Mutating a minibinder against a Chromobacterium DUF6979 family protein

Target sequence: MQQSRLEAIELYKTGTPLPEAWHLAAIKIFSQKQQASIEKGCPKSAFLGLASAGKIKGIPKGNYTKSEDNKNYALTALEIITNNPLLASDAKLLWKLVMNGVEKSHNQQMDVVITLWNAKKFSHQ

Starting binder: SSELERQIQALQAKLAAAMAEFEAAMEEHADDAKFPNFFYNDDDDDDPDADLTPSEREEYQKAMQMWLDIMMLALELIDLLEERDQ

In silico complex, binder last:
Amino acid sequence: MQQSRLEAIELYKTGTPLPEAWHLAAIKIFSQKQQASIEKGCPKSAFLGLASAGKIKGIPKGNYTKSEDNKNYALTALEIITNNPLLASDAKLLWKLVMNGVEKSHNQQMDVVITLWNAKKFSHQ
Amino acid sequence: SSELERQIQALQAKLAAAMAEFEAAMEEHADDAKFPNFFYNDDDDDDPDADLTPSEREEYQKAMQMWLDIMMLALELIDLLEERDQ
Repeated sequence: MQQSRLEAIELYKTGTPLPEAWHLAAIKIFSQKQQASIEKGCPKSAFLGLASAGKIKGIPKGNYTKSEDNKNYALTALEIITNNPLLASDAKLLWKLVMNGVEKSHNQQMDVVITLWNAKKFSHQ
Repeated sequence: SSELERQIQALQAKLAAAMAEFEAAMEEHADDAKFPNFFYNDDDDDDPDADLTPSEREEYQKAMQMWLDIMMLALELIDLLEERDQ
């Protein structure tokens, strides 16, 4: 608890971007408690993708995730909501529009975009 | 600026509380090989629901929501810190 908070804040003070600092702190906690395994992180990748593109207030553009698909899903959703803000209340419809006929399960990527939009956390808002 | 410092301190406390809750949730599942490593995996193709029972899916989604809540508090803190440095 306090160790992760202190580590993230200290990394931020040394110039590490805040999303990466929290990512590193959380990995440290997880690695201390469990053998390494590769797990899914679709909503994390959507958030970090938006941050990587410079879309989130206060977070510099960078390279915070290797994900191309979840990054592109989030960016497309942001463009759709920007053009039609009423869609920020319907994650299921938004996902359908982002997929544009492709069949793929939704794993909270739109919830990330909608949450950030409604809290006015995007740079253009 | 005394008020801004109080706001920053309150937000830091709220963030610490949210992080404590997240750490507790992660420690509860530390031995579970199926529980997602939210901060390590960059894979685009996996469907986390494919291998999870309804109860495991619920715990996964709770953990992801806690992570997002922490990110939102961190973004708010960045706003206040930038205001202070102005």

All structures and binding outcomes here are computational predictions, and none has been measured.

1. What happens when the binder takes K34L+L75F+E82R? Prediction: The design ranks about the same, so the starting binder remains the working design. In helix 2, Phe75 keeps target Phe47 and Ile59 but trades Ile56 and Lys121 for Trp22, Leu48 and Tyr64 in a different pose. Arg82 meets target Tyr12, while loop position 34 still has no stable partner.

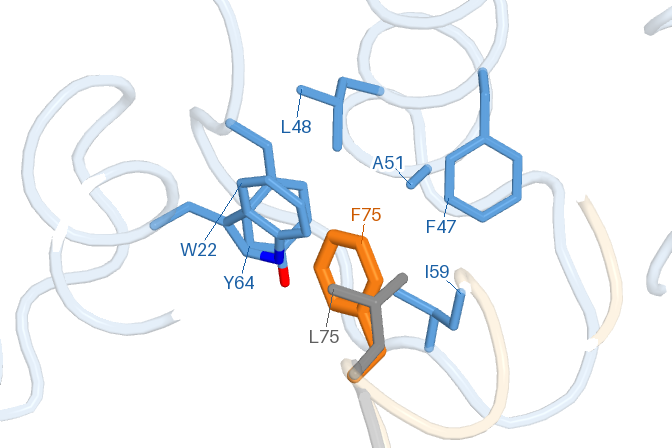
L75F (old side chain gray, overlaid on the new pose; new side chain orange) is shown with target residues in blue, including Trp22, Phe47 and Tyr64. Throughout, dashed lines are the polar contacts of just the one model drawn; a bond that most other predictions lack is treated as absent in the text.

2. How does Y40K+E76D affect binding? Prediction: It is predicted to strengthen binding and becomes the working design. In the binder's loop, Tyr40 only grazes target Ser37, whereas Lys40 forms a salt bridge with target Glu39 and a backbone hydrogen bond to Lys44. Helix 2 residue Asp76 turns a faint contact with target Lys121 into another salt bridge. These charge pairs plausibly outweigh contacts lost by binder Phe39 and Asp44.

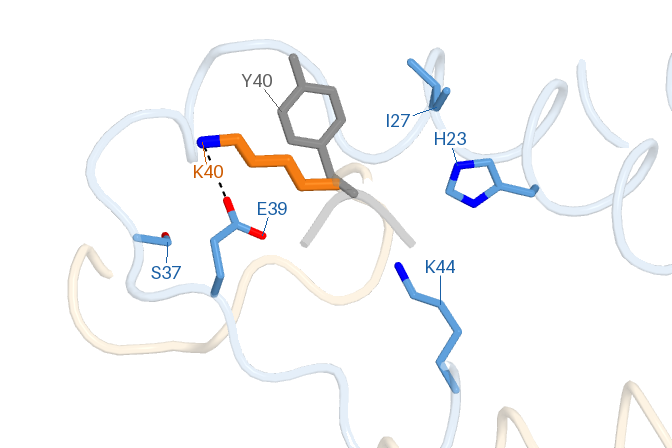
Y40K is shown with target residues including Ser37, Glu39 and Lys44.

3. What does D47E+M71Q+I78H do? Prediction: The design ranks worse and is set aside. Loop position 47 loses its hydrogen bond to target Ser105. In helix 2, Gln71 replaces methionine against target Phe47, probably a poor setting for a polar amide. His78 adds hydrogen bonds to target Tyr12 and Gly58, apparently too little to compensate.

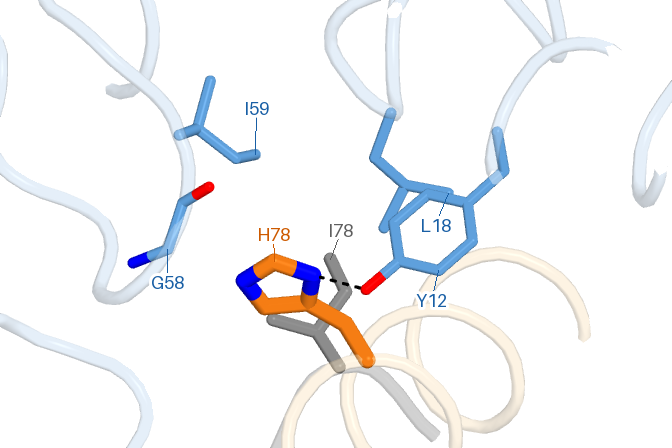
I78H appears with target Tyr12, Leu18, Gly58 and Ile59.

4. How does D43S+L75I compare with the working design? Prediction: Predicted affinity decreases. Ile75 retains the target's hydrophobic Phe47, Ile56 and Ile59 but loses Lys121, perhaps because branching near the backbone fits less well. Ser43 remains a marginal loop contact, the pose shifts, and binder Asp47 loses its hydrogen bond to target Ser105.

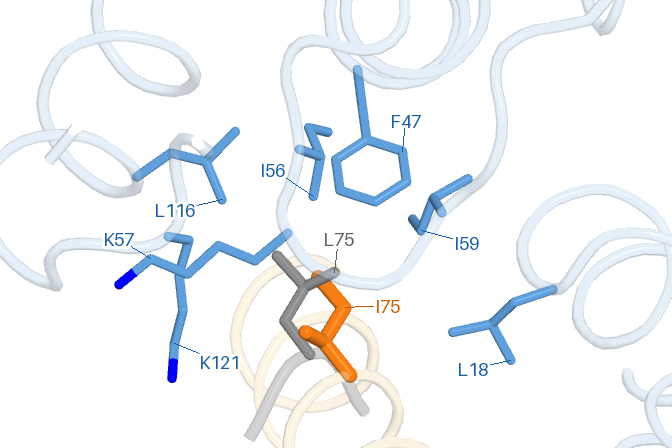
L75I sits among target residues including Phe47, Ile56, Ile59 and Lys121.

5. What follows from F35Q+D51Y+L75V? Prediction: The design ranks far worse. No reliable pose emerges, so its contacts cannot be read. Neither loop position has a stable partner beforehand, which casts suspicion on position 75: valine may be too short to fill leucine's place against target Phe47, Ile56 and Ile59.

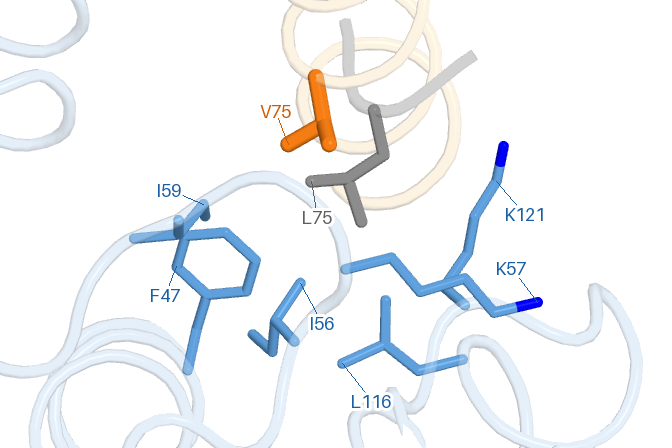
L75V is drawn with target residues including Phe47, Ile56 and Ile59.

6. Where does the loop pair N41E+D44P rank? Prediction: It ranks about level and is not kept. Neither original residue holds the target steadily. Glu41 only brushes target His23, Lys44 and Lys66, and Pro44 skims target Asp69, so little seems to be gained or lost.

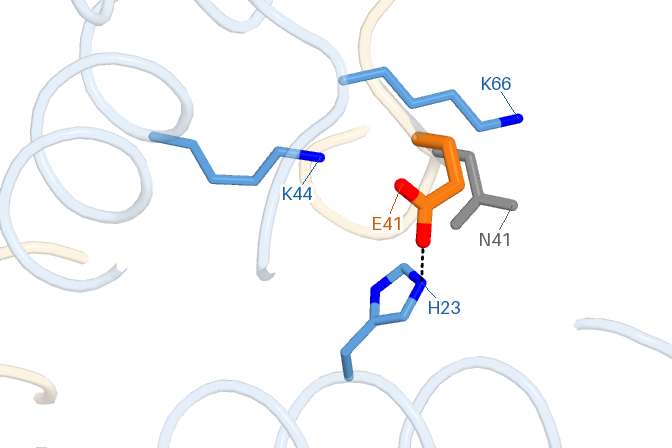
N41E appears beside target His23, Lys44 and Lys66.

7. What is the effect of K40R+W67V? Prediction: It is predicted to weaken binding greatly. Helix 2 residue Trp67 lies against target Pro43, Lys44 and Phe47, and the much smaller valine holds none of them. Arg40 keeps the positive charge but loses the salt bridge to target Glu39 as the pose shifts. Either loss could contribute.

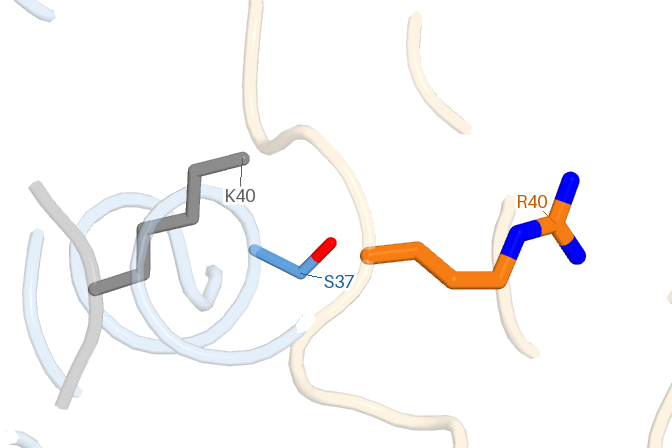
K40R is shown near target Ser37, with the old binder overlaid on the new pose.

8. How does D45T+W67I fare? Prediction: Predicted affinity decreases sharply. The pose moves, Ile67 merely grazes target Phe30, and loop position 45 gives up its hydrogen bond to target Asn70. Together with design 7, this suggests that a small hydrophobic side chain cannot replace the broad tryptophan ring, though neither design isolates that change.

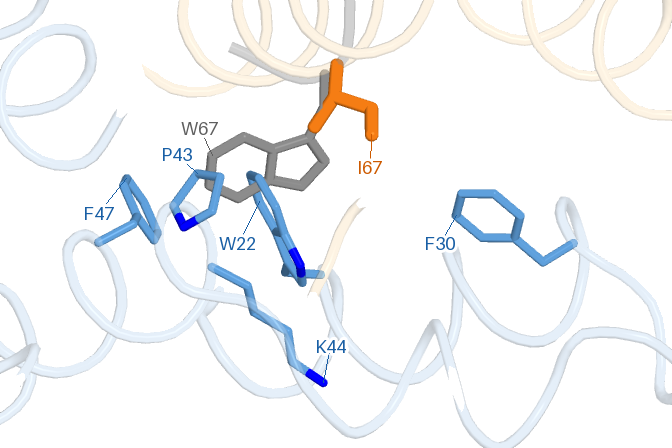
W67I is drawn with target Trp22, Phe30, Pro43, Lys44 and Phe47.

9. What happens with L15F+K40D+M72F? Prediction: The design ranks far worse. Its placement is too uncertain to interpret. Asp40 would put a negative charge where lysine pairs with target Glu39, and Phe72 would put a rigid helix 2 side chain where methionine meets target Thr115 and Lys121. Both are plausible costs, while Leu15 in helix 1 has no stable contact to lose.

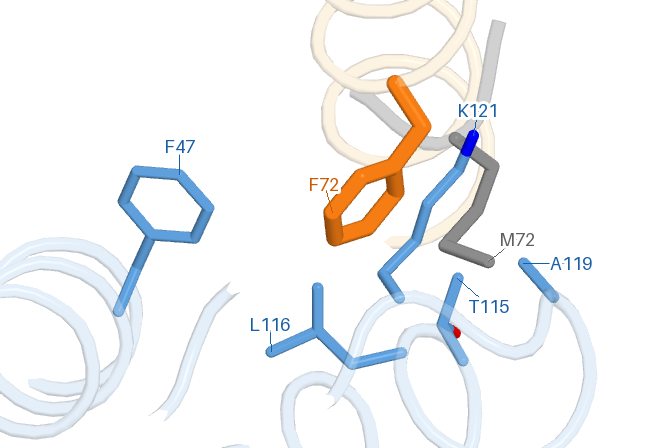
M72F appears with target residues including Thr115, Leu116 and Lys121.

10. What does D51V+M72N do to binding? Prediction: It is predicted to weaken binding. Asn72 keeps target Lys121 but loses Thr115 in a shifted pose, while loop position 51 stays unengaged. Methionine's long, flexible, nonpolar chain seems better suited to this patch.

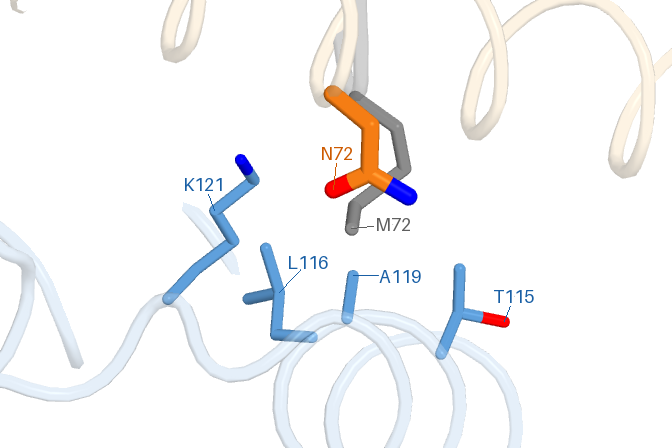
M72N is shown with target Thr115, Leu116, Ala119 and Lys121.

11. Where does A16E+Y60W+A74S rank? Prediction: It ranks better and becomes the working design. In helix 2, Ser74 touches target Leu18 and hydrogen-bonds to Trp22, a bond alanine's side chain cannot make, while Trp60 meets target Lys40 more lightly than tyrosine does. In helix 1, position 16 moves from target Arg5 to Leu6. As the pose shifts, binder Gln12 and Leu15 also reach target Leu6, and Leu15 adds Ile9. No single mutation can take the credit.

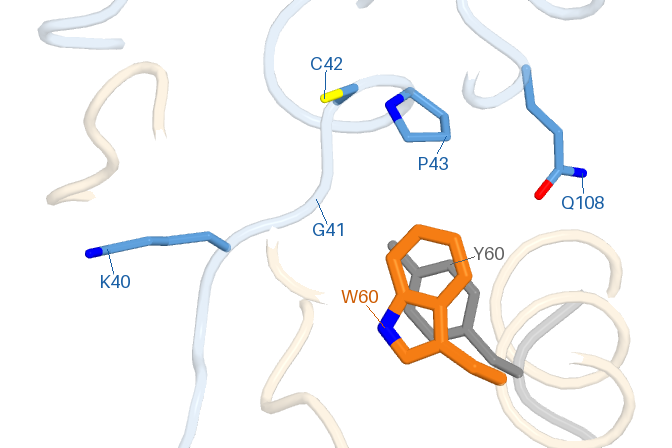
Y60W is drawn with target residues including Lys40, Gly41 and Gln108.

12. How does D43R+M72F compare? Prediction: Predicted affinity decreases. Phe72 exchanges target Thr115 for Ile56, and position 43 loses its faint loop contacts. The shifted binder gains contacts elsewhere, but its Gln12 and Leu15 leave the target's Leu6 and Ile9 patch. As in design 10, replacing Met72 may disturb how the binder sits.

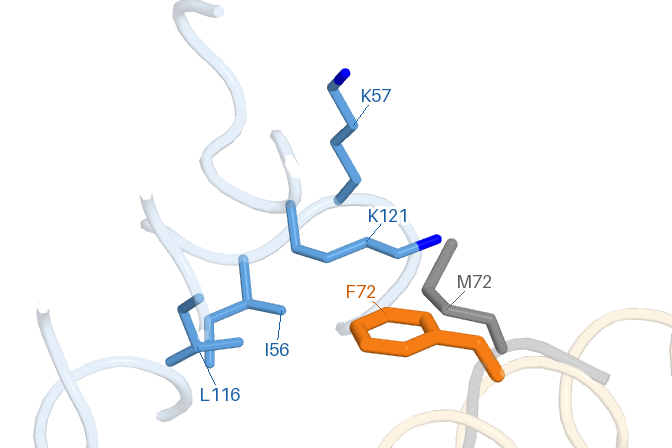
M72F appears with target Ile56, Lys57, Leu116 and Lys121, the old binder overlaid on the new pose.

13. What follows from E23K+A30G+L68G? Prediction: The design ranks far worse. With no dependable pose, only the old contacts offer clues. Helix 1 residue Glu23 forms a salt bridge with target Arg5, which lysine would probably repel. Gly68 removes the helix 2 side chain covering target Val112 and Thr115 and may loosen the helix. Loop residue Ala30 has only glancing contacts to lose.

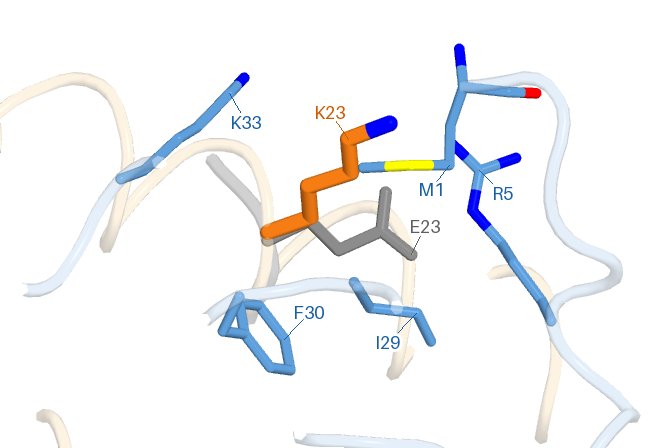
E23K is overlaid on the earlier pose, with target residues including Arg5, Ile29 and Phe30.

14. What is the effect of M19K+D43S? Prediction: It is predicted to weaken binding greatly. Helix 1 residue Met19 nestles among target Arg5, Trp22, Ile29 and Phe30; lysine keeps only Phe30 and hydrogen-bonds to target Ser4. A positive charge probably suits this largely nonpolar site beside an arginine poorly. Binder Leu15 and Glu16 also lose packing, and Ser43 finds no stable partner.

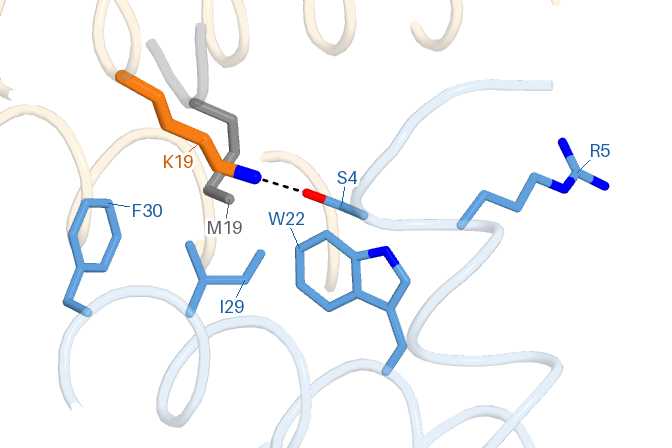
M19K sits among target Ser4, Arg5, Trp22, Ile29 and Phe30.

15. How does E27L+M64E fare? Prediction: The design ranks worse. Position 64 in helix 2 still meets target Pro43, but now brings a charge that proline cannot balance, a possible cost. In helix 1, Leu27 gains only light contacts, while Gln12 and Leu15 lose target Leu6 and Met19 loses target Phe30.

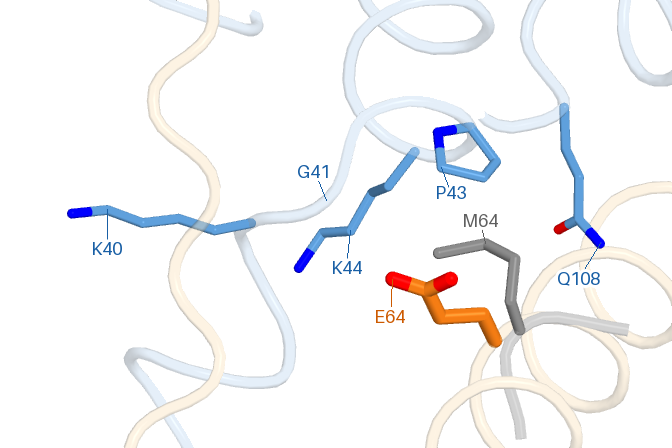
M64E is shown with target residues including Pro43, Lys44 and Gln108.

16. What does F22Y+D44P do? Prediction: Predicted affinity increases, and this becomes the working design. Helix 1 residue Tyr22 rests on target Phe30 as phenylalanine does, and loop position 44 remains unengaged, so their own contacts do not explain the gain. Elsewhere, binder Leu15 reaches target Trp22, and binder Lys40 hydrogen-bonds to the backbone of target Gln35.

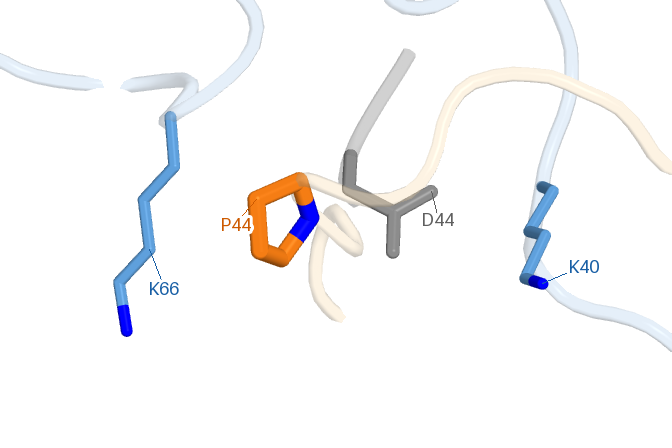
D44P appears with target Lys40 and Lys66.

17. What happens with N41E+M71V? Prediction: The design ranks far worse. Unlike in design 6, Asn41 now has packing and a backbone hydrogen bond with target His23, and glutamate loses both. The shorter Val71 keeps target Phe47 but misses Trp22. The pose shifts, and new contacts apparently fail to offset these losses and those at target Leu6 and Ile9.

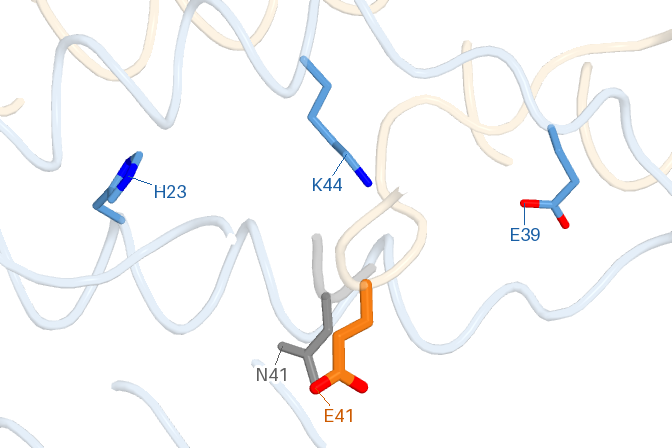
N41E is drawn with target His23, Glu39 and Lys44.

Design 16 is the best overall. It carries A16E+F22Y+Y40K+D44P+Y60W+A74S+E76D, ranks far better than the start and has a confidently predicted interface.

Final binder: SSELERQIQALQAKLEAAMAEYEAAMEEHADDAKFPNFFKNDDPDDDPDADLTPSEREEWQKAMQMWLDIMMLSLDLIDLLEERDQ

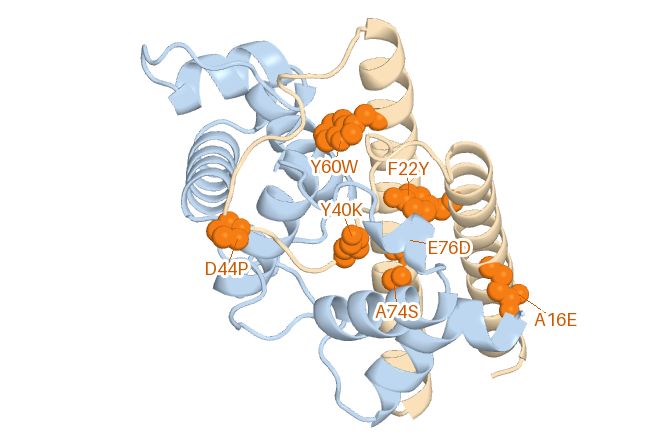
The final complex shows the target in pale blue and the binder in pale orange, with side chains that differ from the start as orange spheres.

The predictions favor a hydrophobic face on binder helix 2: a broad Trp67 against target Pro43, Lys44 and Phe47, flexible methionines at 64, 71 and 72, and leucines at 68 and 75. On helix 1, they favor nonpolar Leu15 and Met19 around target Trp22. Polar residues do well with a matching partner: binder Glu23 with target Arg5, binder Lys40 with target Glu39, binder Asp76 with target Lys121, binder Ser74 with target Trp22, and binder Asn41 with target His23.

Because the mutations come in groups, individual preferences are inferences. With that caution, the predictions argue against shrinking binder positions 67, 68 or 71, placing valine or isoleucine at 75, swapping Met72 for phenylalanine or asparagine, charging 19 or 64, and reversing the charge at 23 or 40.